The target is a DUF2442 domain-containing protein from Leptolyngbyaceae.

Target sequence: MLRNKAINAHYDRERKALVVDFADGSAGIWPVRLLEMVRYDGNAWVPVEATEAQLEAVELGGEHIYWDELGQDFRISDLKAGIYGREPWMAKIQQQMAIAS

Starting minibinder sequence: MKLTKENRKHIRKLISVLEKVKKENEGQVIEDDEPDTEEERQFFVLRFLAYLLEGKGEQAVQVGLNAAKNMRPEEVEAFKKDVEELLAQ

Folding the sequences together gives this model.
Amino acid sequence: MLRNKAINAHYDRERKALVVDFADGSAGIWPVRLLEMVRYDGNAWVPVEATEAQLEAVELGGEHIYWDELGQDFRISDLKAGIYGREPWMAKIQQQMAIAS
Amino acid sequence: MKLTKENRKHIRKLISVLEKVKKENEGQVIEDDEPDTEEERQFFVLRFLAYLLEGKGEQAVQVGLNAAKNMRPEEVEAFKKDVEELLAQ
């Protein structure tokens, strides 16, 4: 039985998406706009703006993807399950997708 | 272990804020619950320590907090205790 581990991660500028390649040859593609990018400022979580150059510096390790300069970390199993952020963020993006359809 | 005063400051900062994150997560519904393994937590602690030793303490704190933001409260507590052990070294 093959474990379907992540083997590579990169940012696709044309799609504005995180791409994760898996050992079985499949790939996950997540538009970066779905990902809750926040920093804790001592009192609250506040949004982070990212340049495309910063997004290109994504790294893979320990079944997480992360952006050091941005202070961001996402667990790949969460991404596969459709979990991109905290509950308030998830409710917001689900509402936006329902409106757009 | 060669922890500077600045490293210890960032470790204590992460510990302090993880307590707040734990309380915040007690109020959240965590829908797709796959518990973090001890190996994942140990990998995180090693990455955090490496960033501290490279002088990237502020970034390290943010990465640690972001890793914890969707953890169940008991997982945040376990992570906090692993970080606390760095101070005991």
């Amino acid at each position: 039985m093959l474990r379907n581990k992540a083997i590579n991660a990169h940012y696709d500028r044309e799609r504005k998406a995180l791409v994760v390649d898996f050992a079985d040859g499949s790939a996950g593609i997540w538009p970066v706009r779905l990902l809750e990018m926040v920093r804790y400022d001592g009192n609250a979580w506040v949004p982070v703006e990212a340049t495309e150059a910063q997004l290109e510096a994504v790294e893979l390790g320990g079944e997480h993807i992360y952006w050091d300069e941005l202070g961001q970390d996402f667990r790949i199993s969460d991404l596969k399950a459709g979990i991109y952020g905290r509950e308030p963020w998830m409710a917001k993006i689900q509402q936006q997708m329902a409106i757009a359809s | 272990m060669k922890l500077t005063k600045e490293n210890r400051k960032h470790i204590r900062k992460l510990i302090s804020v993880l307590e707040k994150v734990k309380k915040e997560n007690e109020g959240q519904v965590i829908e797709d619950d796959e518990p973090d393994t001890e190996e994942e937590r140990q990998f995180f602690v090693l990455r955090f320590l490496a960033y501290l030793l490279e002088g990237k303490g502020e970034q390290a704190v943010q990465v640690g907090l972001n890793a914890a933001k969707n953890m169940r409260p008991e997982e945040v507590e376990a992570f906090k205790k692993d970080v606390e052990e760095l101070l005991a070294q």

However plausible they seem, the structures and binding effects described here are computed rather than measured.

## Variant 1: p.Asp32Tyr

Binder Asp32 lies in a loop, where it grazes target Asp78 and Ile83. Replacing it with tyrosine is predicted to improve binding, and this variant becomes the baseline, the design on which further substitutions are made and judged. Tyr32 only brushes target Arg75 and Asp78, while binder Glu24 loses a salt bridge to target Arg86. The benefit may therefore come from removing a negative charge near target Asp78.

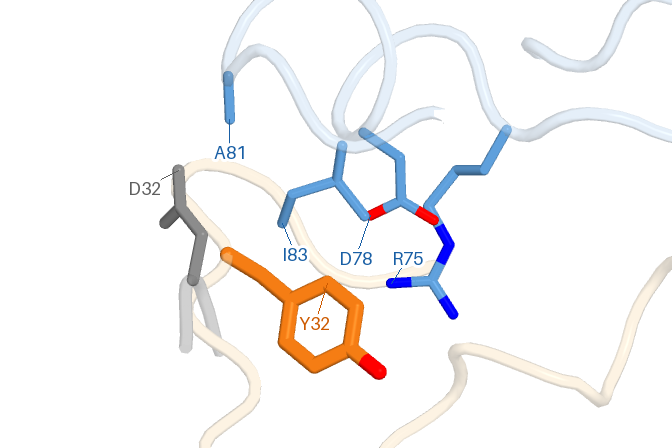
Binder p.Asp32Tyr, with the old side chain in gray, the new one in orange, and target Arg75, Asp78, Ala81 and Ile83 in blue. Dashes in these pictures mark polar contacts in a single prediction; the text follows the consensus of the predictions, so the two can differ.

## Variant 2: p.Asn66Phe/p.Lys69Gln

In binder helix 3, Asn66 hydrogen-bonds to the backbone of target Val38 and Gly71 and rests against Gln72 and Asp73. Binder Lys69 lies against target Arg86. The variant scores far below the baseline and is set aside. It cannot be placed reliably on the target, so its contacts are unknown. Phenylalanine cannot reproduce asparagine's side-chain hydrogen bonds, a plausible cost, although either substitution could contribute.

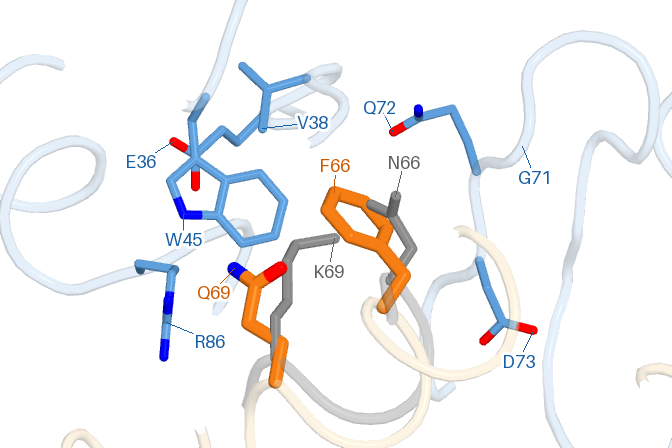
Binder p.Asn66Phe/p.Lys69Gln near target Val38, Trp45, Gly71 and Arg86.

## Variant 3: p.Gln28Glu

The binder's loop residue Gln28 contacts target Glu87 and hydrogen-bonds to its backbone. Glutamate is disfavored by the calculation, and the baseline stands. Glu28 makes only glancing contact with target Arg86 and Pro88, and binder Glu40 loses its salt bridge to target Arg3. Exchanging a hydrogen-bond donor for a negative charge beside an acidic target residue probably accounts for the decline.

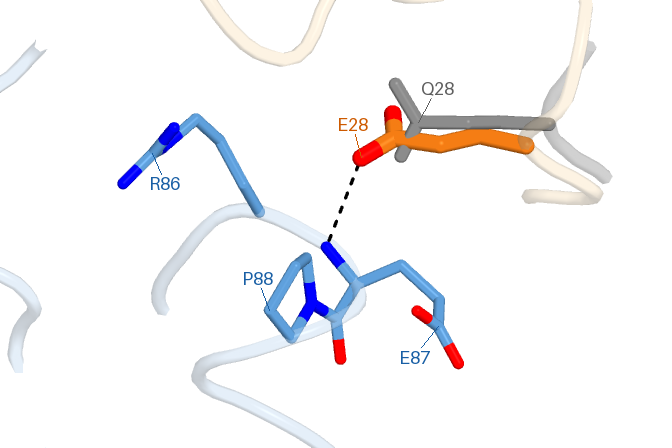
Binder p.Gln28Glu beside target Arg86, Glu87 and Pro88.

## Variant 4: p.Lys20Ile/p.Gln62Arg

Binder Lys20, in helix 1, lightly touches target Tyr40. Binder Gln62, in helix 3, fits against target Arg39 and Gly71 and hydrogen-bonds to the Tyr40 backbone. The pair ranks much lower and is dropped. No dependable model of the complex emerges. A longer, positive side chain may be unwelcome beside target Arg39, but its effect cannot be separated from that of Ile20 on the binder.

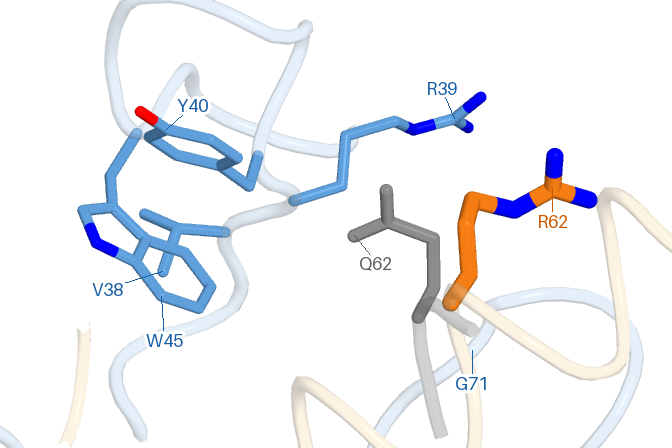
Binder p.Gln62Arg with target Arg39, Tyr40 and Gly71.

## Variant 5: p.Thr37Val

Thr37, in a binder loop, has marginal contact with target Arg3. Valine scores about level with the baseline, so threonine stays. Val37 skims target Arg75, and binder Glu40 gains a salt bridge to that arginine as binder Glu34 loses one to target Arg3. These shifts may offset each other.

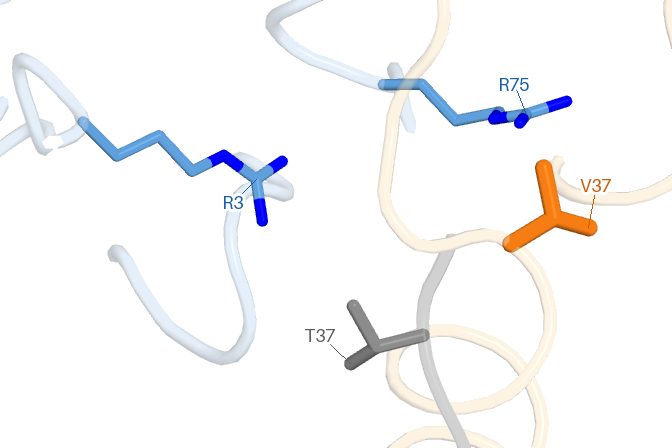
Binder p.Thr37Val with target Arg3 and Arg75.

## Variant 6: p.Glu40Leu

Glu40, in binder helix 2, forms a salt bridge with target Arg3 and sits against Glu63. Leucine is predicted to impair binding and is not kept. Leu40 has no persistent partner on the target, which suggests that a hydrophobic side chain gives up the charge pairing and finds nothing in this polar region to replace it.

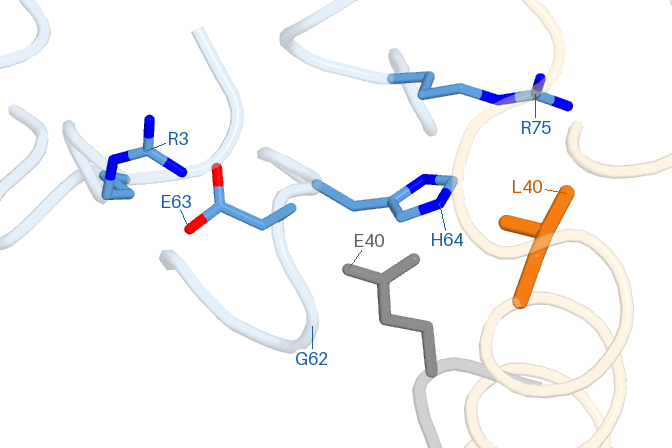
Binder p.Glu40Leu near target Arg3, Glu63, His64 and Arg75.

## Variant 7: p.Phe43Ile/p.Asn66Phe

Phe43, in binder helix 2, covers target Gly61 and Gly62, while binder Asn66 hydrogen-bonds to the target backbone at Val38 and Gly71. The variant scores below the baseline and is discarded. Ile43 reaches only target Gly62. Binder Phe66 meets target Val38, Gln72, Asp73 and Phe74, but without the hydrogen bonds. Either the lost polar bonds or the reduced coverage of the glycines could be responsible.

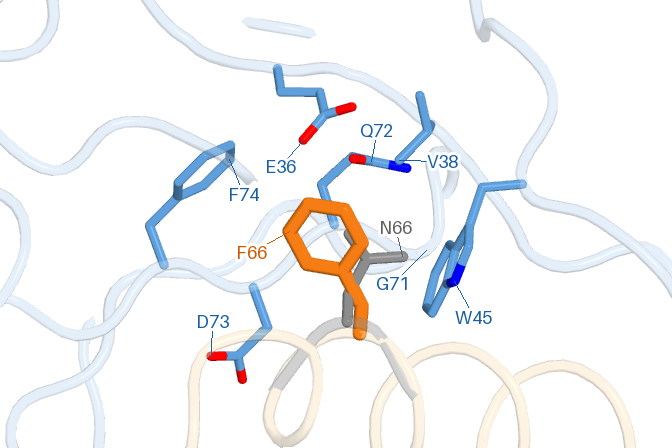
Binder p.Asn66Phe among target Val38, Gly71, Gln72, Asp73 and Phe74.

## Variant 8: p.Lys20Ile/p.Gln59His

Binder Lys20 grazes target Tyr40, and binder Gln59, in helix 3, grazes target Asp68, Glu69 and Gly71. The calculation strongly disfavors the pair, leaving the baseline unchanged. The binder's placement becomes uncertain, and such light original contacts do not explain the drop. Variant 4 shares p.Lys20Ile, which casts suspicion on that substitution without isolating it.

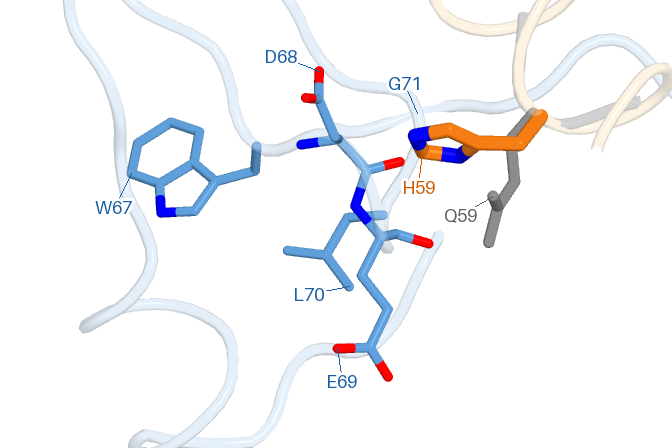
Binder p.Gln59His, overlaid on the baseline's pose, near target Asp68, Glu69 and Gly71.

## Variant 9: p.Tyr32Ser

Binder Tyr32 sits at the edge of contact with target Arg75 and Asp78. Serine ranks higher and enters the baseline. Ser32 hydrogen-bonds to target Asp78, and binder Lys69 gains a hydrogen bond to the backbone of target Asp73. One reading fits all three residues tried here: aspartate repels the target's carboxylate, tyrosine removes the repulsion, and serine also places a hydroxyl within bonding distance.

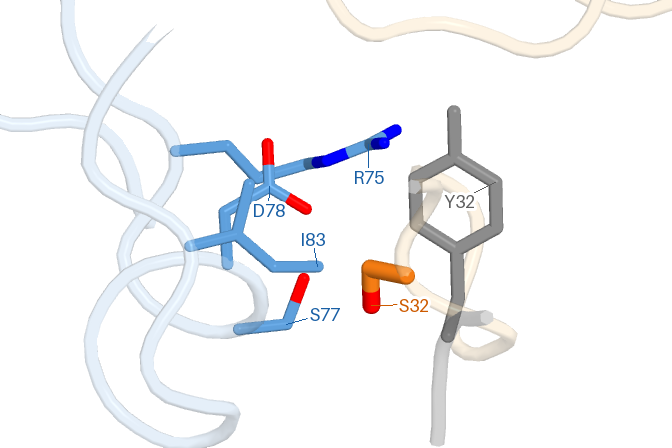
Binder p.Tyr32Ser beside target Arg75, Ser77, Asp78 and Ile83.

## Variant 10: p.Ser16Asp/p.Leu46Glu

Neither Ser16 in binder helix 1 nor Leu46 in helix 2 makes lasting contact with the target. Together the substitutions are predicted to impair binding severely, and neither is retained. The new residues also stay clear of the target, yet binder Glu34 and Glu40 lose their salt bridges to target Arg3. The effect appears indirect, perhaps because the added charges disturb the binder's helices or their packing.

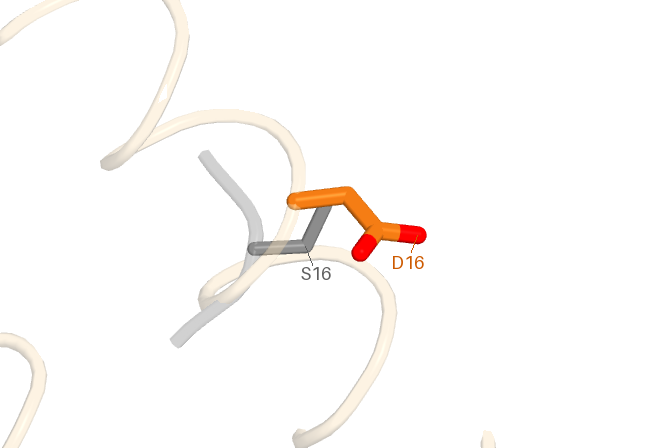
Binder p.Ser16Asp, with no target residue close enough to show.

## Variant 11: p.Val17Phe/p.Glu34Phe

Val17, in binder helix 1, rests on target Tyr40. The binder's loop residue Glu34 forms a salt bridge with target Arg3 and contacts Ser77, to which its backbone also hydrogen-bonds. The variant scores above the baseline and replaces it.

Phe17 spans target Tyr40, Asp41 and Gly42, and binder Phe34 lies against target Arg75. Binder Lys20 and Val21 also settle against target Tyr40 and Trp45, respectively. Broader packing by helix 1 and an aromatic ring beside arginine are both plausible gains, but their shares are unknown.

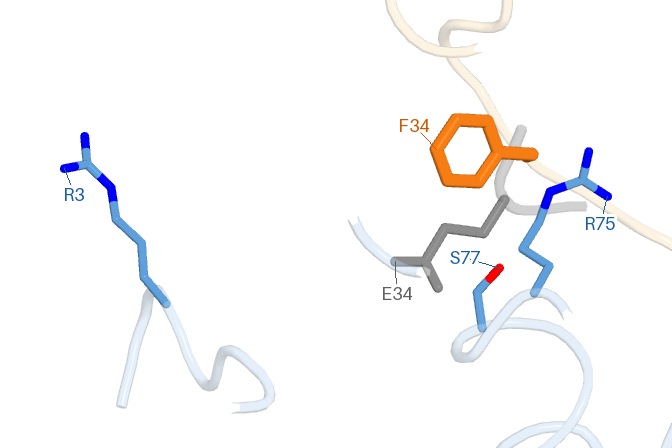
Binder p.Glu34Phe with target Arg3, Arg75 and Ser77.

## Variant 12: p.Phe17Lys/p.Phe34Tyr

Binder Phe17 covers target Tyr40 through Gly42, and binder Phe34 contacts target Arg75. This combination ranks far lower, so both phenylalanines remain. Tyr34 still meets target Arg75, whereas Lys17 merely brushes target Gly42, and salt bridges to target Arg86 and Asp68 disappear elsewhere. Lost packing at binder position 17 seems the likelier cause, though the tyrosine may contribute.

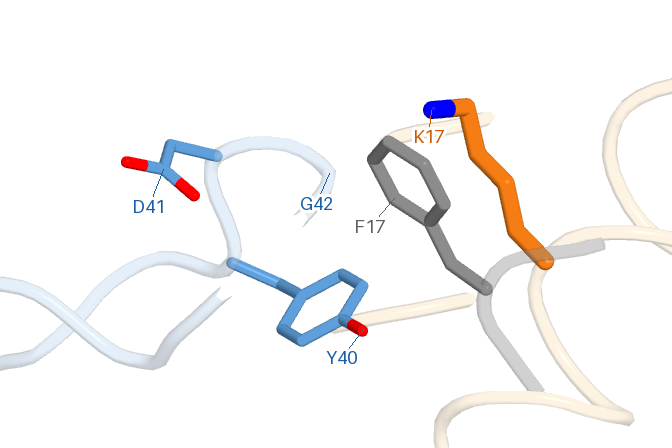
Binder p.Phe17Lys near target Tyr40, Asp41 and Gly42.

## Variant 13: p.Glu31Leu/p.Ala67Tyr

Glu31, in a binder loop, scarcely reaches target Ile83, while Ala67 in binder helix 3 abuts target Asp73. The pair is favored by the calculation and becomes the baseline. Leu31 nestles against target Ile83, Glu87 and Met90, and binder Tyr67 reaches target His64 as well as Asp73. Leucine probably suits the nonpolar isoleucine and methionine, and tyrosine may fill space that alanine leaves open. Together they appear to outweigh polar contacts lost elsewhere.

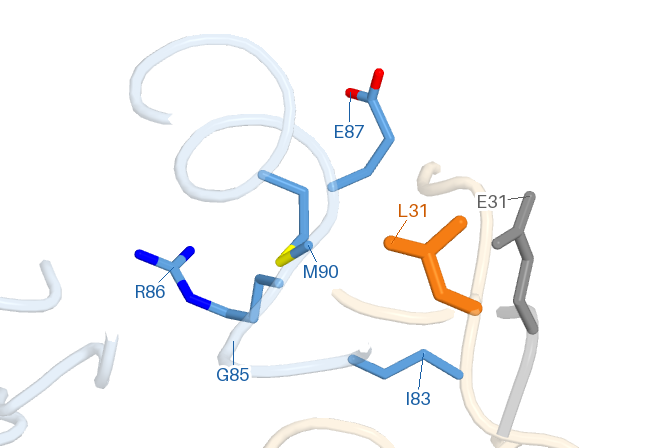
Binder p.Glu31Leu among target Ile83, Glu87 and Met90.

## Variant 14: p.Phe17Ile/p.Ser32Tyr

Binder Phe17 lies across target Tyr40, Asp41 and Gly42, and binder Ser32 hydrogen-bonds to target Asp78. The variant scores below the baseline and is not adopted. Ile17 retains only target Tyr40, and binder Lys20 and Val21 lose their packing against the target. Tyr32 trades the hydrogen bond for contact with target Ala81 and Ile83. Both changes may cost something, and variant 9 already places serine above tyrosine.

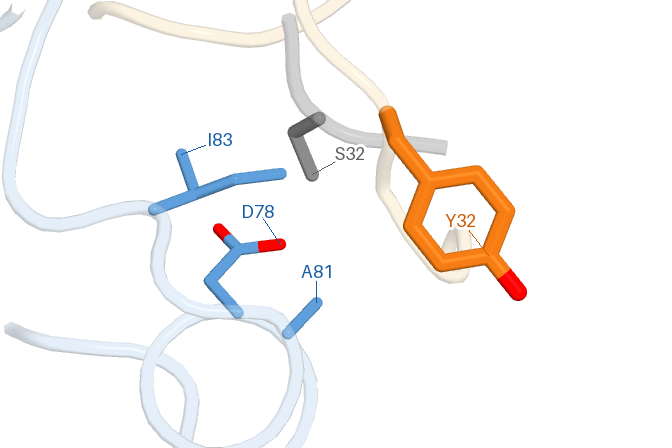
Binder p.Ser32Tyr beside target Asp78, Ala81 and Ile83.

## Variant 15: p.Phe17Leu/p.Tyr67Ala

Here the binder exchanges the ring covering target Tyr40 through Gly42 and the ring against target His64 and Asp73. The change is predicted to impair binding, and the baseline holds. Leu17 only skims target Tyr40 and Gly42, and binder Ala67 has no stable target contact. The smaller side chains probably cover too little surface, although neither is tested alone.

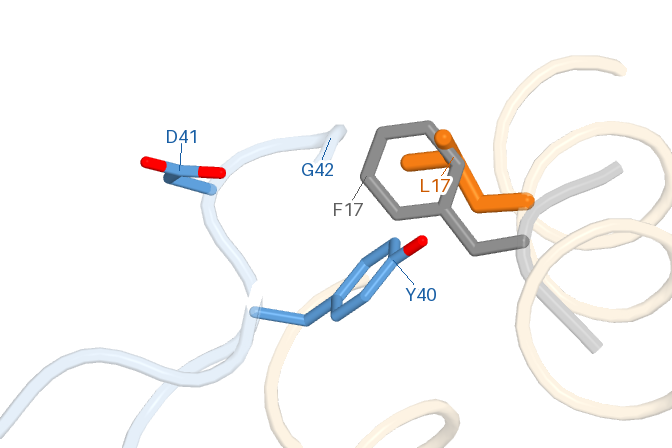
Binder p.Phe17Leu with target Tyr40, Asp41 and Gly42.

## Variant 16: p.Phe34Tyr/p.Glu40Ile

In the current baseline, binder Phe34 rests on target Ser77 and Ala81, and its backbone hydrogen-bonds to target Arg75. Binder Glu40 now only grazes that arginine. The variant ranks lower and is set aside. Tyr34 contacts target Arg75 without the backbone bond, and Ile40 finds no steady partner. The added hydroxyl may shift the loop, while the decline also echoes the hydrophobic replacement of binder Glu40 in variant 6.

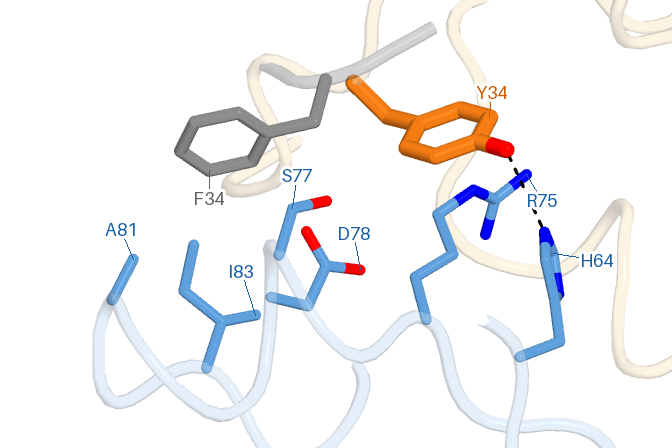
Binder p.Phe34Tyr near target Arg75, Ser77 and Ala81.

## Variant 17: p.Asp36Ile/p.Tyr51Ile

The binder's loop residue Asp36 hydrogen-bonds to target His64 and forms a salt bridge with Arg75. Tyr51, in binder helix 2, leans on target Asp68. Predicted binding is essentially unchanged, and the baseline is kept. Ile36 lies against target Arg75, Ile51 still meets target Asp68, and the backbone of binder Pro35 gains a hydrogen bond to target Arg75. These contacts may compensate for the lost aspartate.

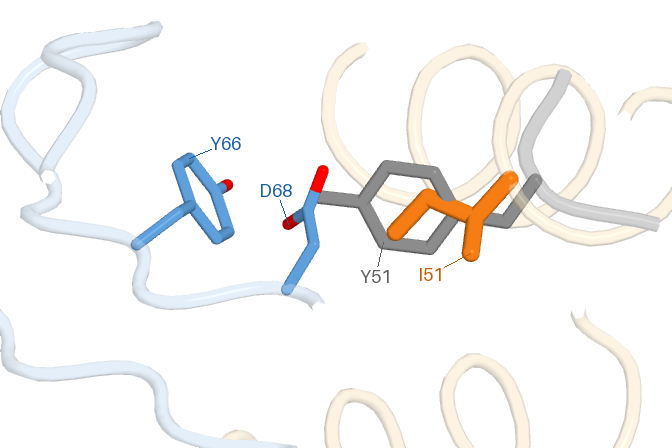
Binder p.Tyr51Ile beside target Tyr66 and Asp68.

## The resulting design

The best design overall is variant 13, which carries p.Val17Phe/p.Glu31Leu/p.Asp32Ser/p.Glu34Phe/p.Ala67Tyr. It ranks far above the starting binder, and its interface is predicted with confidence.

Final sequence: MKLTKENRKHIRKLISFLEKVKKENEGQVILSDFPDTEEERQFFVLRFLAYLLEGKGEQAVQVGLNYAKNMRPEEVEAFKKDVEELLAQ

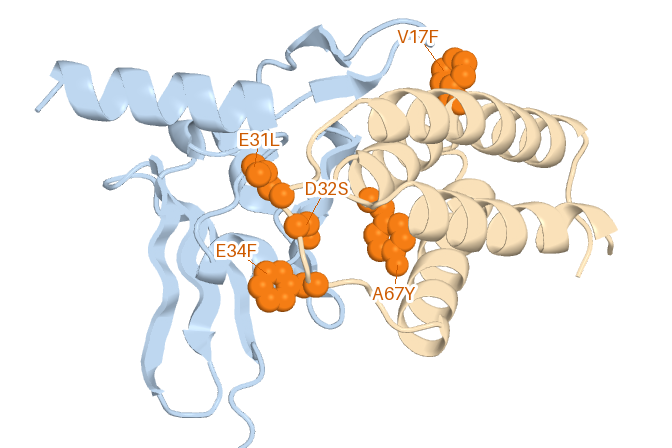
The final complex, with the target in pale blue, the binder in pale orange, and side chains that differ from the start as orange spheres.

The predictions favor a binder that covers target Tyr40 and Trp45 with nonpolar side chains, supplied by binder Phe17, Val21 and Leu65. On the binder's loop, they favor leucine at 31 against target Ile83 and Met90, a small hydrogen-bond donor at 32 for target Asp78, and phenylalanine at 34 near target Arg75, Ser77 and Ala81. In binder helix 3, they favor the amides of Gln62 and Asn66, which bond to the target's backbone, and tyrosine at 67 against target His64 and Asp73. Of these preferences, only that at position 32 rests on single substitutions, and the rest come from paired changes or modelled contacts.

Binder position 37 appears tolerant, as do 36 and 51 when changed together. The calculations argue against negative charge at binder positions 28 and 32 and aliphatic residues at 40. With less certainty about individual causes, they also argue against losing the ring at 17, replacing Lys20 with isoleucine, putting tyrosine at 34 or phenylalanine at 66, and making 16 and 46 both acidic, even though those two make no steady contact with the target.